# Shaping a minibinder against a Paramecium macro domain-containing protein

A methionine stands out on one helix of the target, a macro domain-containing protein from Paramecium, offering a flexible, sulfur-bearing side chain among aliphatic, aromatic and polar neighbours. A 63-residue minibinder with three helices was modelled against this surface. All structures here were computed, and all binding outcomes were predictions drawn from them, not measurements.

Target sequence: MGNNLCSQTGEISSQFPQLLLKYEIGNCEISLTAGPVENEIVECLVIPTDSQYSNIKESERPTFTQLNGKCVFVSSKKKQKSKILAVVIDQESIVSSDKSDDEKQTIYQAVQEALKLAEQKQIRSIGFPVFISKDHTTSATIMLMAIKLSITEQKIKSLKRIVITLDHIEQVSSFKWVFQQVFKGNQPITQSRTYSSSIMEQMESISVDIIKPKQKSATKEEKL

Starting binder: MTEYEIRNLMFEIFMAIIKGDAYTEEDIERYVMKAVRKVTDDPEERKKAFKKLIKLFSLLFFT

Structure prediction before any mutation:
């Protein structure tokens, strides 16, 4: 019974990650799974680290410091199931900073760089944990946008599977919702348009000047 | 505008779109122009930013 001590902890305790949603772009499958990220079955697993690699064994650390959003493959002497791609995201700096723009850029760059390096190494599948932001909608937005744009812009050929593994229940609703917005899986536009008619009325108060019909001026009156 | 600034606008616009839930191509264009106007008064900069952002959102939503 005692999976997560209580459902209020939010941890997803399934032994293997379970598929939530998937979408295919060309020959690449993008998916969300729920479960412990360390149990995701992928060739390459992304692990966030800081610029000093403090969570990496000192003997295996790169000899140079990396900037936020950069990544490096970790050399490991242990037999491992997956290759480890360490991505520099200084979580302490991001969480405590008032620079929310830098936070989003770092997460975007981290995903972009991880996919670039994985493709260069001819990796066939890659798994991401959630890169933590101030809220889960922001994490989902940045990560999923970065994935979709990177597949197109980098002309991904080797990667066949890209997965984000959610290990906390409170991440699920935000990531599923954003996934559907980014990839248009099961969300018909017509239904959403009908739902948003009141939003269209509010949008009428927003000025749009790209193509503006001339203001009408009526001159009337004939003199006698 | 730099790529960094364009990307920040993209994030802002996308978050506004998804919170509004389900927008047409016309609505996306209005959101993009509104955001671009906030950051620059230069018509040429506006036109370039608008074109870049519309291309990005076309890749995000319509491909």
């Amino acid at each position: 019974m005692g999976n997560n001590l209580c459902s209020q902890t939010g941890e997803i305790s399934s032994q293997f990650p379970q598929l939530l949603l998937k979408y295919e772009i060309g020959n690449c499958e993008i998916s969300l799974t729920a479960g412990p990220v360390e149990n995701e079955i992928v060739e390459c697993l992304v692990i966030p680290t800081d610029s000093q690699y403090s969570n990496i064994k000192e003997s295996e650390r790169p000899t140079f410091t990396q900037l936020n959003g950069k990544c490096v493959f970790v050399s490991s002497k242990k037999k491992q199931k997956s290759k480890i791609l360490a991505v520099v995201i200084d979580q302490e700096s991001i969480v405590s900073s008032d620079k929310s723009d830098d936070e989003k850029q770092t997460i975007y760059q981290a995903v972009q760089e991880a996919l670039k390096l994985a493709e260069q190494k001819q990796i066939r599948s890659i798994g991401f944990p959630v890169f933590i932001s101030k809220d889960h909608t922001t994490s989902a937005t940045i990560m999923l946008m970065a994935i979709k744009l990177s597949i197109t812009e980098q002309k991904i050929k080797s990667l066949k599977r890209i997965v984000i593994t959610l290990d906390h229940i409170e991440q699920v609703s935000s990531f599923k919702w954003v996934f559907q917005q980014v990839f248009k899986g099961n969300q018909p536009i017509t239904q959403s348009r009908t739902y948003s008619s009141s939003i269209m009325e509010q949008m009428e108060s927003i000025s749009v000047d790209i193509i503006k019909p001339k203001q009408k001026s009526a001159t009337k009156e004939e003199k006698l | 505008m730099t790529e960094y600034e364009i990307r920040n606008l993209m994030f802002e616009i996308f978050m506004a779109i998804i919170k509004g839930d389900a927008y047409t191509e016309e609505d996306i264009e209005r959101y993009v122009m509104k955001a671009v106007r906030k950051v620059t008064d230069d018509p040429e900069e506006r036109k370039k930013a608008f074109k870049k952002l519309i291309k990005l959102f076309s890749l995000l939503f319509f491909t």

At the start, that methionine, target Met145, touched Met10, Phe11 and Phe14 of the binder's first helix and Leu60 of its third. Each variant was made from the current lead, initially this starting design, and compared with it. All mutations were in the binder.

## 1. I18A

In the I18A variant, predicted binding was weaker than in the starting design. Binder Ile18, on the first helix, had rested against target Trp177 and Gln181, whereas alanine reached only Trp177. The smaller side chain probably covered too little of this surface, and isoleucine was kept.

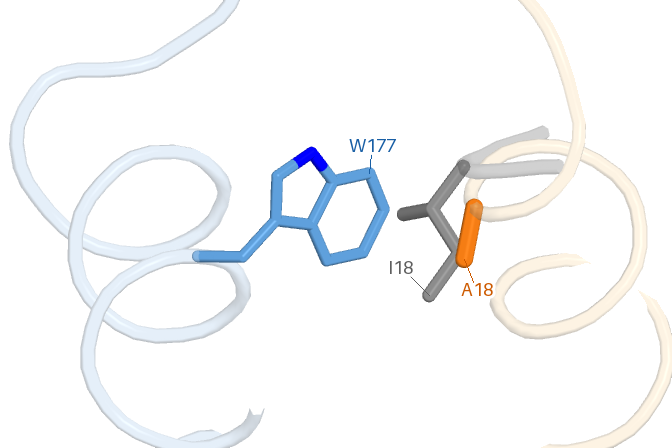
I18A beside target Trp177, with the old side chain gray, the new one orange and target residues blue. Each close-up shows one of several predicted models, with close polar atoms joined by dashes; the text follows the consensus of the predictions, so the two can differ.

## 2. L56R

The binder bearing L56R was predicted to engage the target more tightly than the starting design. Leu56, on the binder's third helix, had touched target Leu149. Arginine preserved that contact and added a salt bridge to target Glu153, plausibly because its hydrocarbon stem can lie against a nonpolar residue while its charged tip reaches an acid.

The binder also resettled, gaining contacts that included a hydrogen bond from its Arg7 to target Gln112. This variant became the current lead.

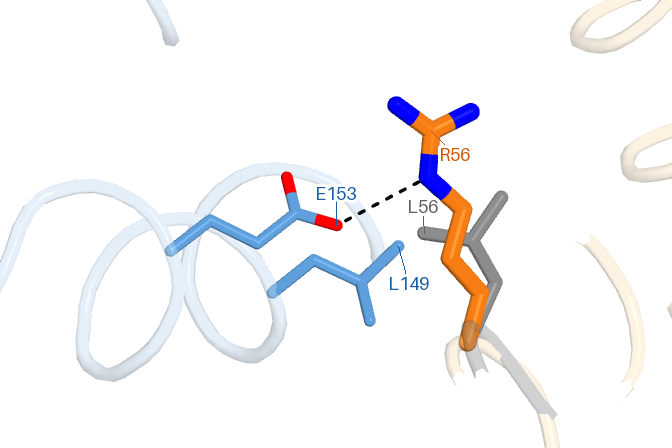
L56R with target Leu149 and Glu153.

## 3. F14E and E29D

The binder was changed by F14E and E29D, and a large predicted impairment followed. Binder Phe14 had lain against target Thr141, Met145 and Val182. Glu29, on the binder's second helix, had hydrogen-bonded to target Ser196 and touched Ile199.

The variant could not be placed reliably, so its contacts were unknown. Burying a charge in a largely nonpolar patch was a likely cost, although the shorter acid at position 29 may have contributed.

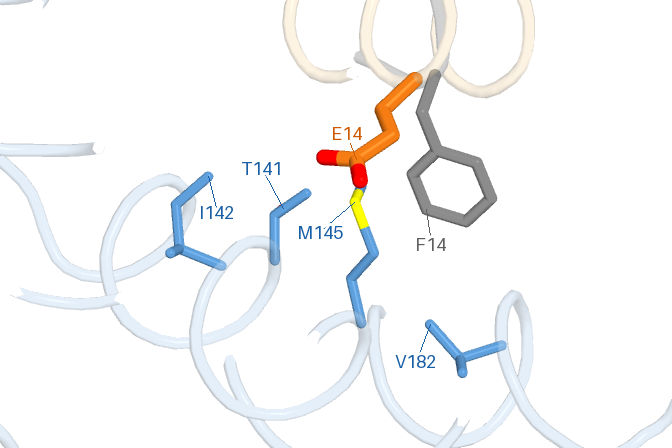
F14E laid onto the earlier design's pose, with target Thr141, Ile142, Met145 and Val182.

## 4. F14P and L59Q

For F14P with L59Q, the prediction was greatly weakened binding relative to the current lead. Of the phenylalanine's target partners, proline retained only Met145. On the third helix, glutamine gave up the contacts that binder Leu59 had made with target Leu149 and Thr152. Lost nonpolar surface and proline's tendency to disrupt helices were both plausible causes, but the mutations' effects could not be separated.

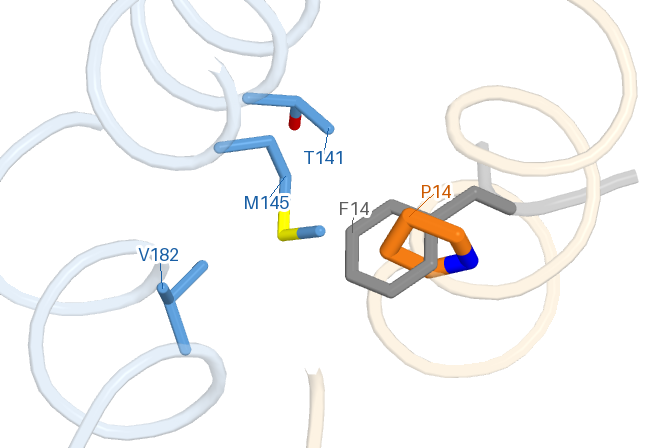
F14P with target Thr141, Met145 and Val182.

## 5. F62D

In the F62D variant, the modelled association was weaker than in the current lead. Binder Phe62, at the end of the third helix, had leaned on target Arg193. Aspartate instead made a backbone hydrogen bond with target Lys148, while binder Leu60 stopped nestling against that lysine. The new bond apparently did not repay the lost packing.

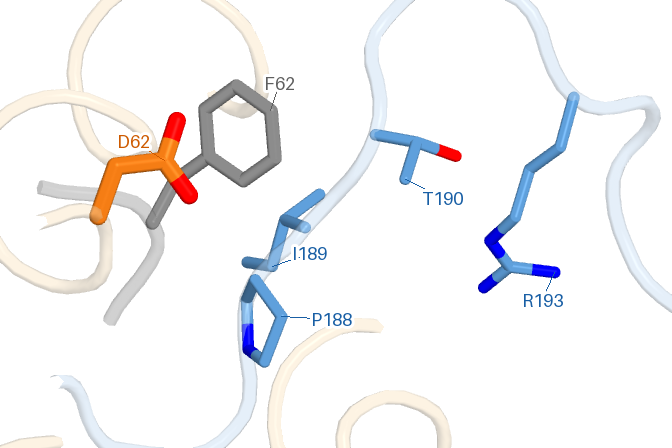
F62D with target Pro188, Ile189, Thr190 and Arg193.

## 6. Y4S and R7S

The binder bearing Y4S and R7S was predicted to hold the target far less tightly than the current lead. Early in the first helix, binder Tyr4 had hydrogen-bonded to target Asp102 and Gln105, and binder Arg7 to target Gln105 and Gln112 while lying against Tyr108.

Binder Ser4 still touched target Gln105, but Ser7 only grazed the surface. The hydrogen bonds disappeared, along with one from binder Asn8 to target Gln105. Serine was probably too short to sustain this polar network at one or both positions.

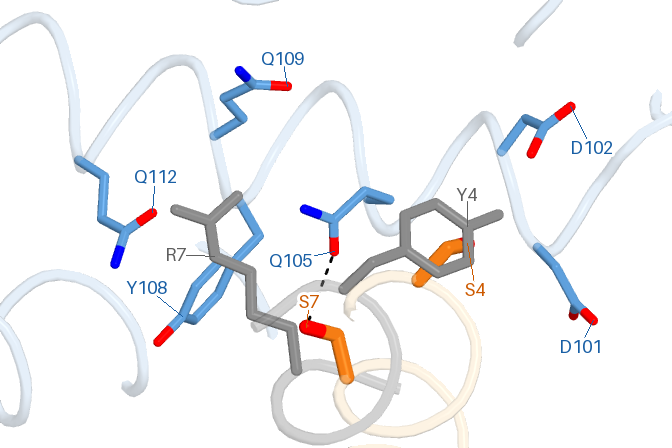
Y4S and R7S with target Asp101, Asp102, Gln105, Tyr108, Gln109 and Gln112.

## 7. E25L and L60V

The binder received E25L and L60V, and the predicted result was enhanced binding. Binder Glu25, on the second helix, had touched target Ser192, Arg193 and Ser196 and hydrogen-bonded to the Arg193 backbone. Leucine merely brushed that arginine. Binder Val60 kept the backbone hydrogen bond with target Lys148 and the contact with Leu149, but traded packing against Met145 and Lys148 for Glu153.

As the binder moved, its Phe11 reached target Thr141, and its Ile18 gained target Val178 and a backbone hydrogen bond with Trp177. Other contacts lapsed, including the bond from binder Arg7 to target Gln112. A better overall fit may explain the gain, which neither mutation could claim alone. Both joined L56R in the current lead.

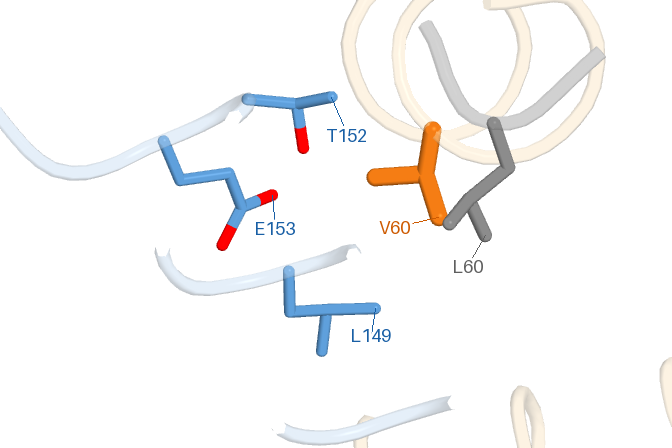
L60V with target Leu149, Thr152 and Glu153.

## 8. M10Q

For M10Q, computed binding was weakened relative to the current lead. Binder Met10 had touched target Leu149, whereas glutamine lay against target Met145. Nearby contacts rearranged, with binder Phe11 gaining target Tyr108 and binder Phe14 losing target Val182. Glutamine is about as long as methionine, so its polar amide was the likelier mismatch with these nonpolar neighbours.

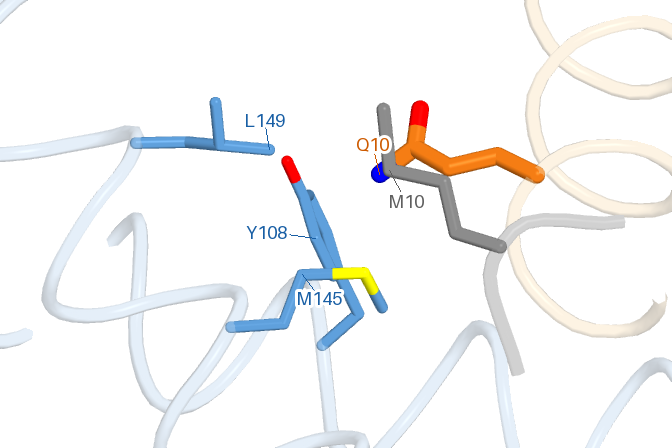
M10Q with target Tyr108, Met145 and Leu149.

## 9. R7N and Y23P

In the variant with R7N and Y23P, predicted binding was weaker than in the current lead. Binder Asn7 kept arginine's hydrogen bond to target Gln105 but lost its contact with Tyr108. Farther away, binder Arg56 lost its salt bridge to target Glu153. Binder position 23, in a loop, had no lasting contact before or after. Either asparagine's shorter reach or a loop stiffened by proline could have been responsible.

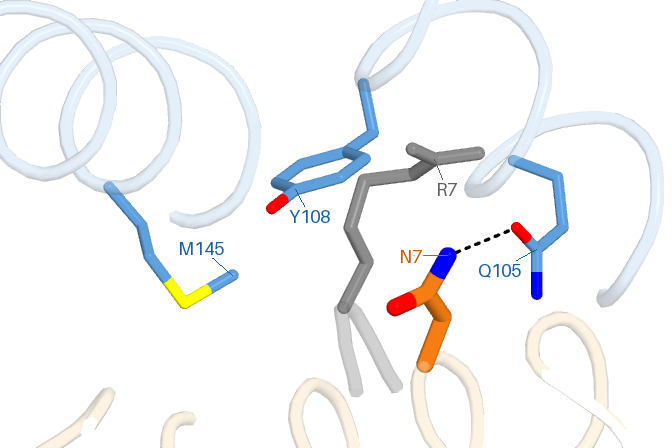
R7N with target Gln105, Tyr108 and Met145.

## 10. F11Q

The binder bearing F11Q was expected to engage the target far less tightly than the current lead. Binder Phe11 had sat among target Lys104, Thr141, Ile142 and Met145, and with glutamine no dependable arrangement of the complex emerged. Because this mutation came alone, it tied the loss to position 11. An amide presumably could not replace a broad hydrophobic ring there.

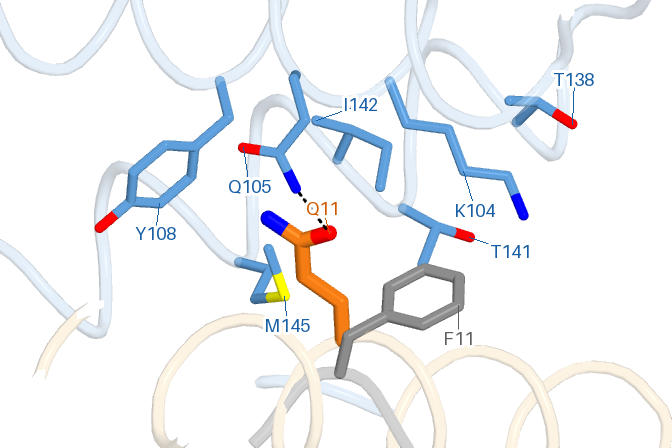
F11Q with target Lys104, Gln105, Tyr108, Thr138, Thr141, Ile142 and Met145.

## 11. R7N and M10Q

R7N and M10Q were introduced together, and severe impairment of predicted binding followed. Binder Asn7 retained arginine's contacts with target Gln105 and Tyr108. Binder Gln10 left target Leu149 for Met145 and hydrogen-bonded to Tyr108, while binder Ile18 lost target Val178 and its backbone bond with Trp177.

The setback exceeded that of M10Q alone, suggesting that R7N added a cost in this background which its own contacts did not reveal.

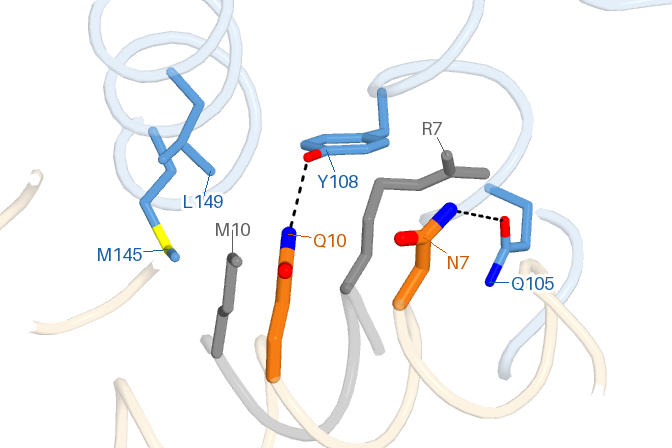
R7N and M10Q with target Gln105, Tyr108, Met145 and Leu149.

## 12. E26F

For E26F, the prediction was weakened binding relative to the current lead. Neither glutamate nor phenylalanine at this second-helix position made a persistent contact with the target. The binder sat differently, but the contacts did not explain the loss.

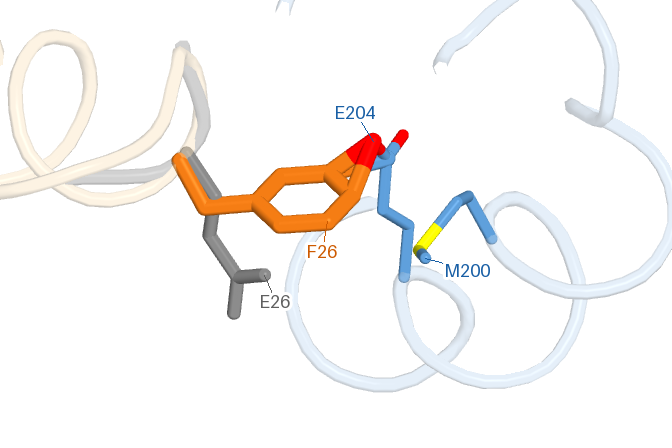
E26F with target Met200 and Glu204.

## 13. E26S and L59V

In the variant with E26S and L59V, modelled binding was about as strong as in the current lead. Binder position 26 still had no stable partner, and valine at position 59 skimmed target Thr152 as leucine had. These peripheral positions seemed to tolerate smaller side chains, but the mutations were not carried forward.

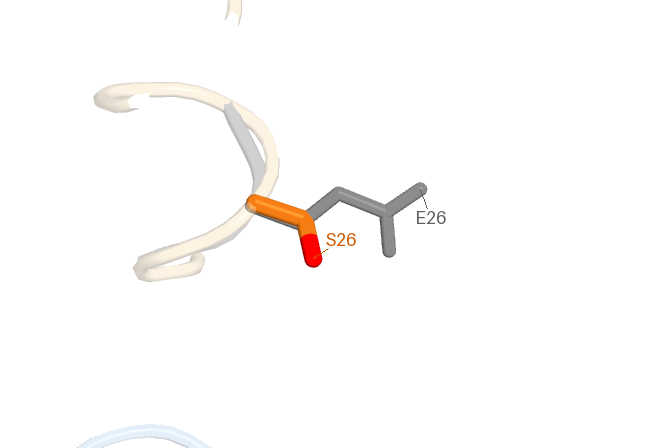
E26S, with no target residue close enough to be drawn.

## 14. R7P and F11M

The binder bearing R7P and F11M was predicted to grip the target far less tightly than the current lead. Binder Pro7 touched target Lys104, Gln105 and Tyr108 without arginine's hydrogen bond, and binder Asn8 also lost its bond to target Gln105. Binder Met11 kept most of phenylalanine's partners but exchanged target Met145 for Thr138. Helix distortion, loss of the aromatic ring, or both may have outweighed the remaining contacts.

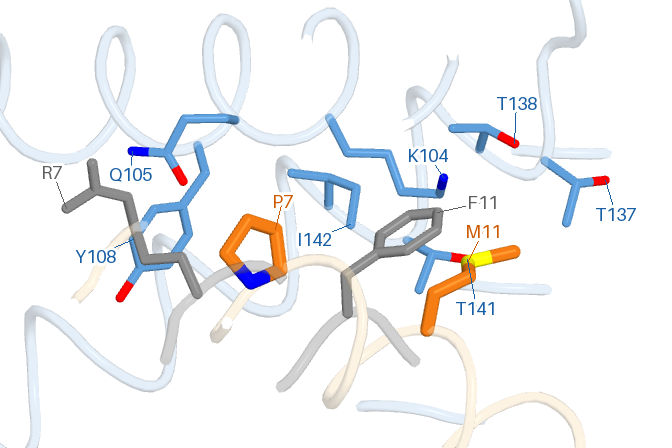
R7P and F11M with target Lys104, Gln105, Tyr108, Thr137, Thr138, Thr141 and Ile142.

## 15. I17Y

The binder was changed by I17Y, and computed binding was greatly impaired. Binder Ile17, on the first helix, had made only glancing contact with target Gln181 and Lys184. Tyrosine reached target Asn186, while binder Val60 lost target Glu153. These modest changes hardly explained so large a loss, though the bulky ring may have disturbed how the helices sat.

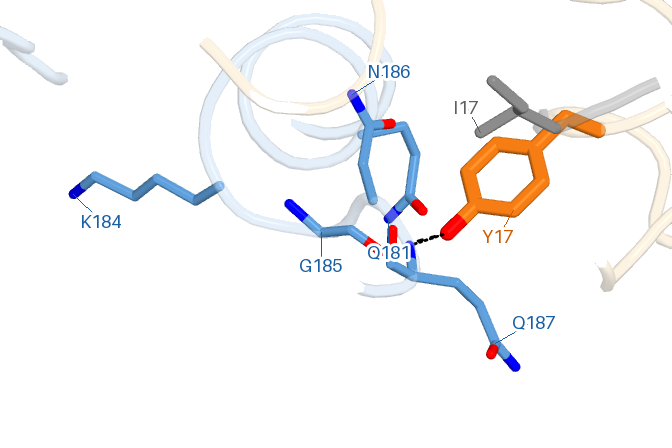
I17Y with target Gln181, Lys184, Gly185, Asn186 and Gln187.

## 16. N8T and Y23E

For N8T with Y23E, predicted binding was essentially unchanged relative to the current lead. Binder Thr8 preserved asparagine's hydrogen bond to target Gln105, and binder loop position 23 remained without a regular partner. A hydroxyl could apparently stand in for the amide. Neither mutation was adopted.

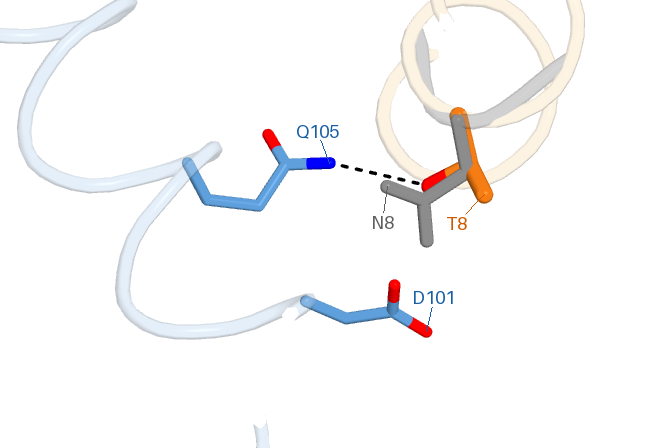
N8T with target Asp101 and Gln105.

## The final design and what the target wants

The best design overall was variant 7, carrying E25L, L56R and L60V. It was predicted to bind better than the start, and its interface was modelled with confidence.

Final binder: MTEYEIRNLMFEIFMAIIKGDAYTLEDIERYVMKAVRKVTDDPEERKKAFKKLIKRFSLVFFT

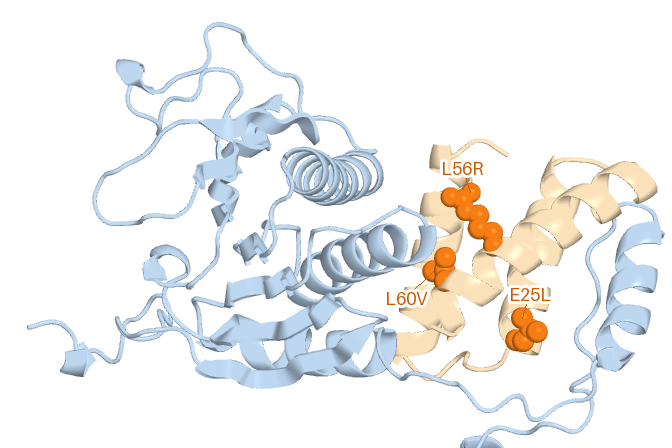
The whole final complex, with the target pale blue, the binder pale orange and side chains that differ from the start as orange spheres.

The predictions favored a hydrophobic face on the binder's first helix, covering the target surface around Thr141, Met145, Leu149 and Val182. Single mutations supported aromatic Phe11 most strongly, along with nonpolar Met10 and Ile18, while support for Phe14 came only from paired mutations. Beside this face, they favored the long, hydrogen-bonding Tyr4 and Arg7 near target Asp102 and Gln105, with either asparagine or threonine at binder position 8.

On the third helix, the predictions favored arginine at position 56 opposite target Glu153, and phenylalanine over aspartate at 62. Valine at 60 was favored together with leucine at 25. Binder Met33, Arg37 and Arg46 also engaged the target stretch from Ile199 to Ser207, but their importance went untested.

The changes to avoid, by these predictions, were polar or undersized residues on the hydrophobic face and aromatic replacements at binder positions 17 and 26. Proline in the first helix and shortened side chains at positions 4 and 7 also looked unfavorable, although each was seen only alongside another mutation.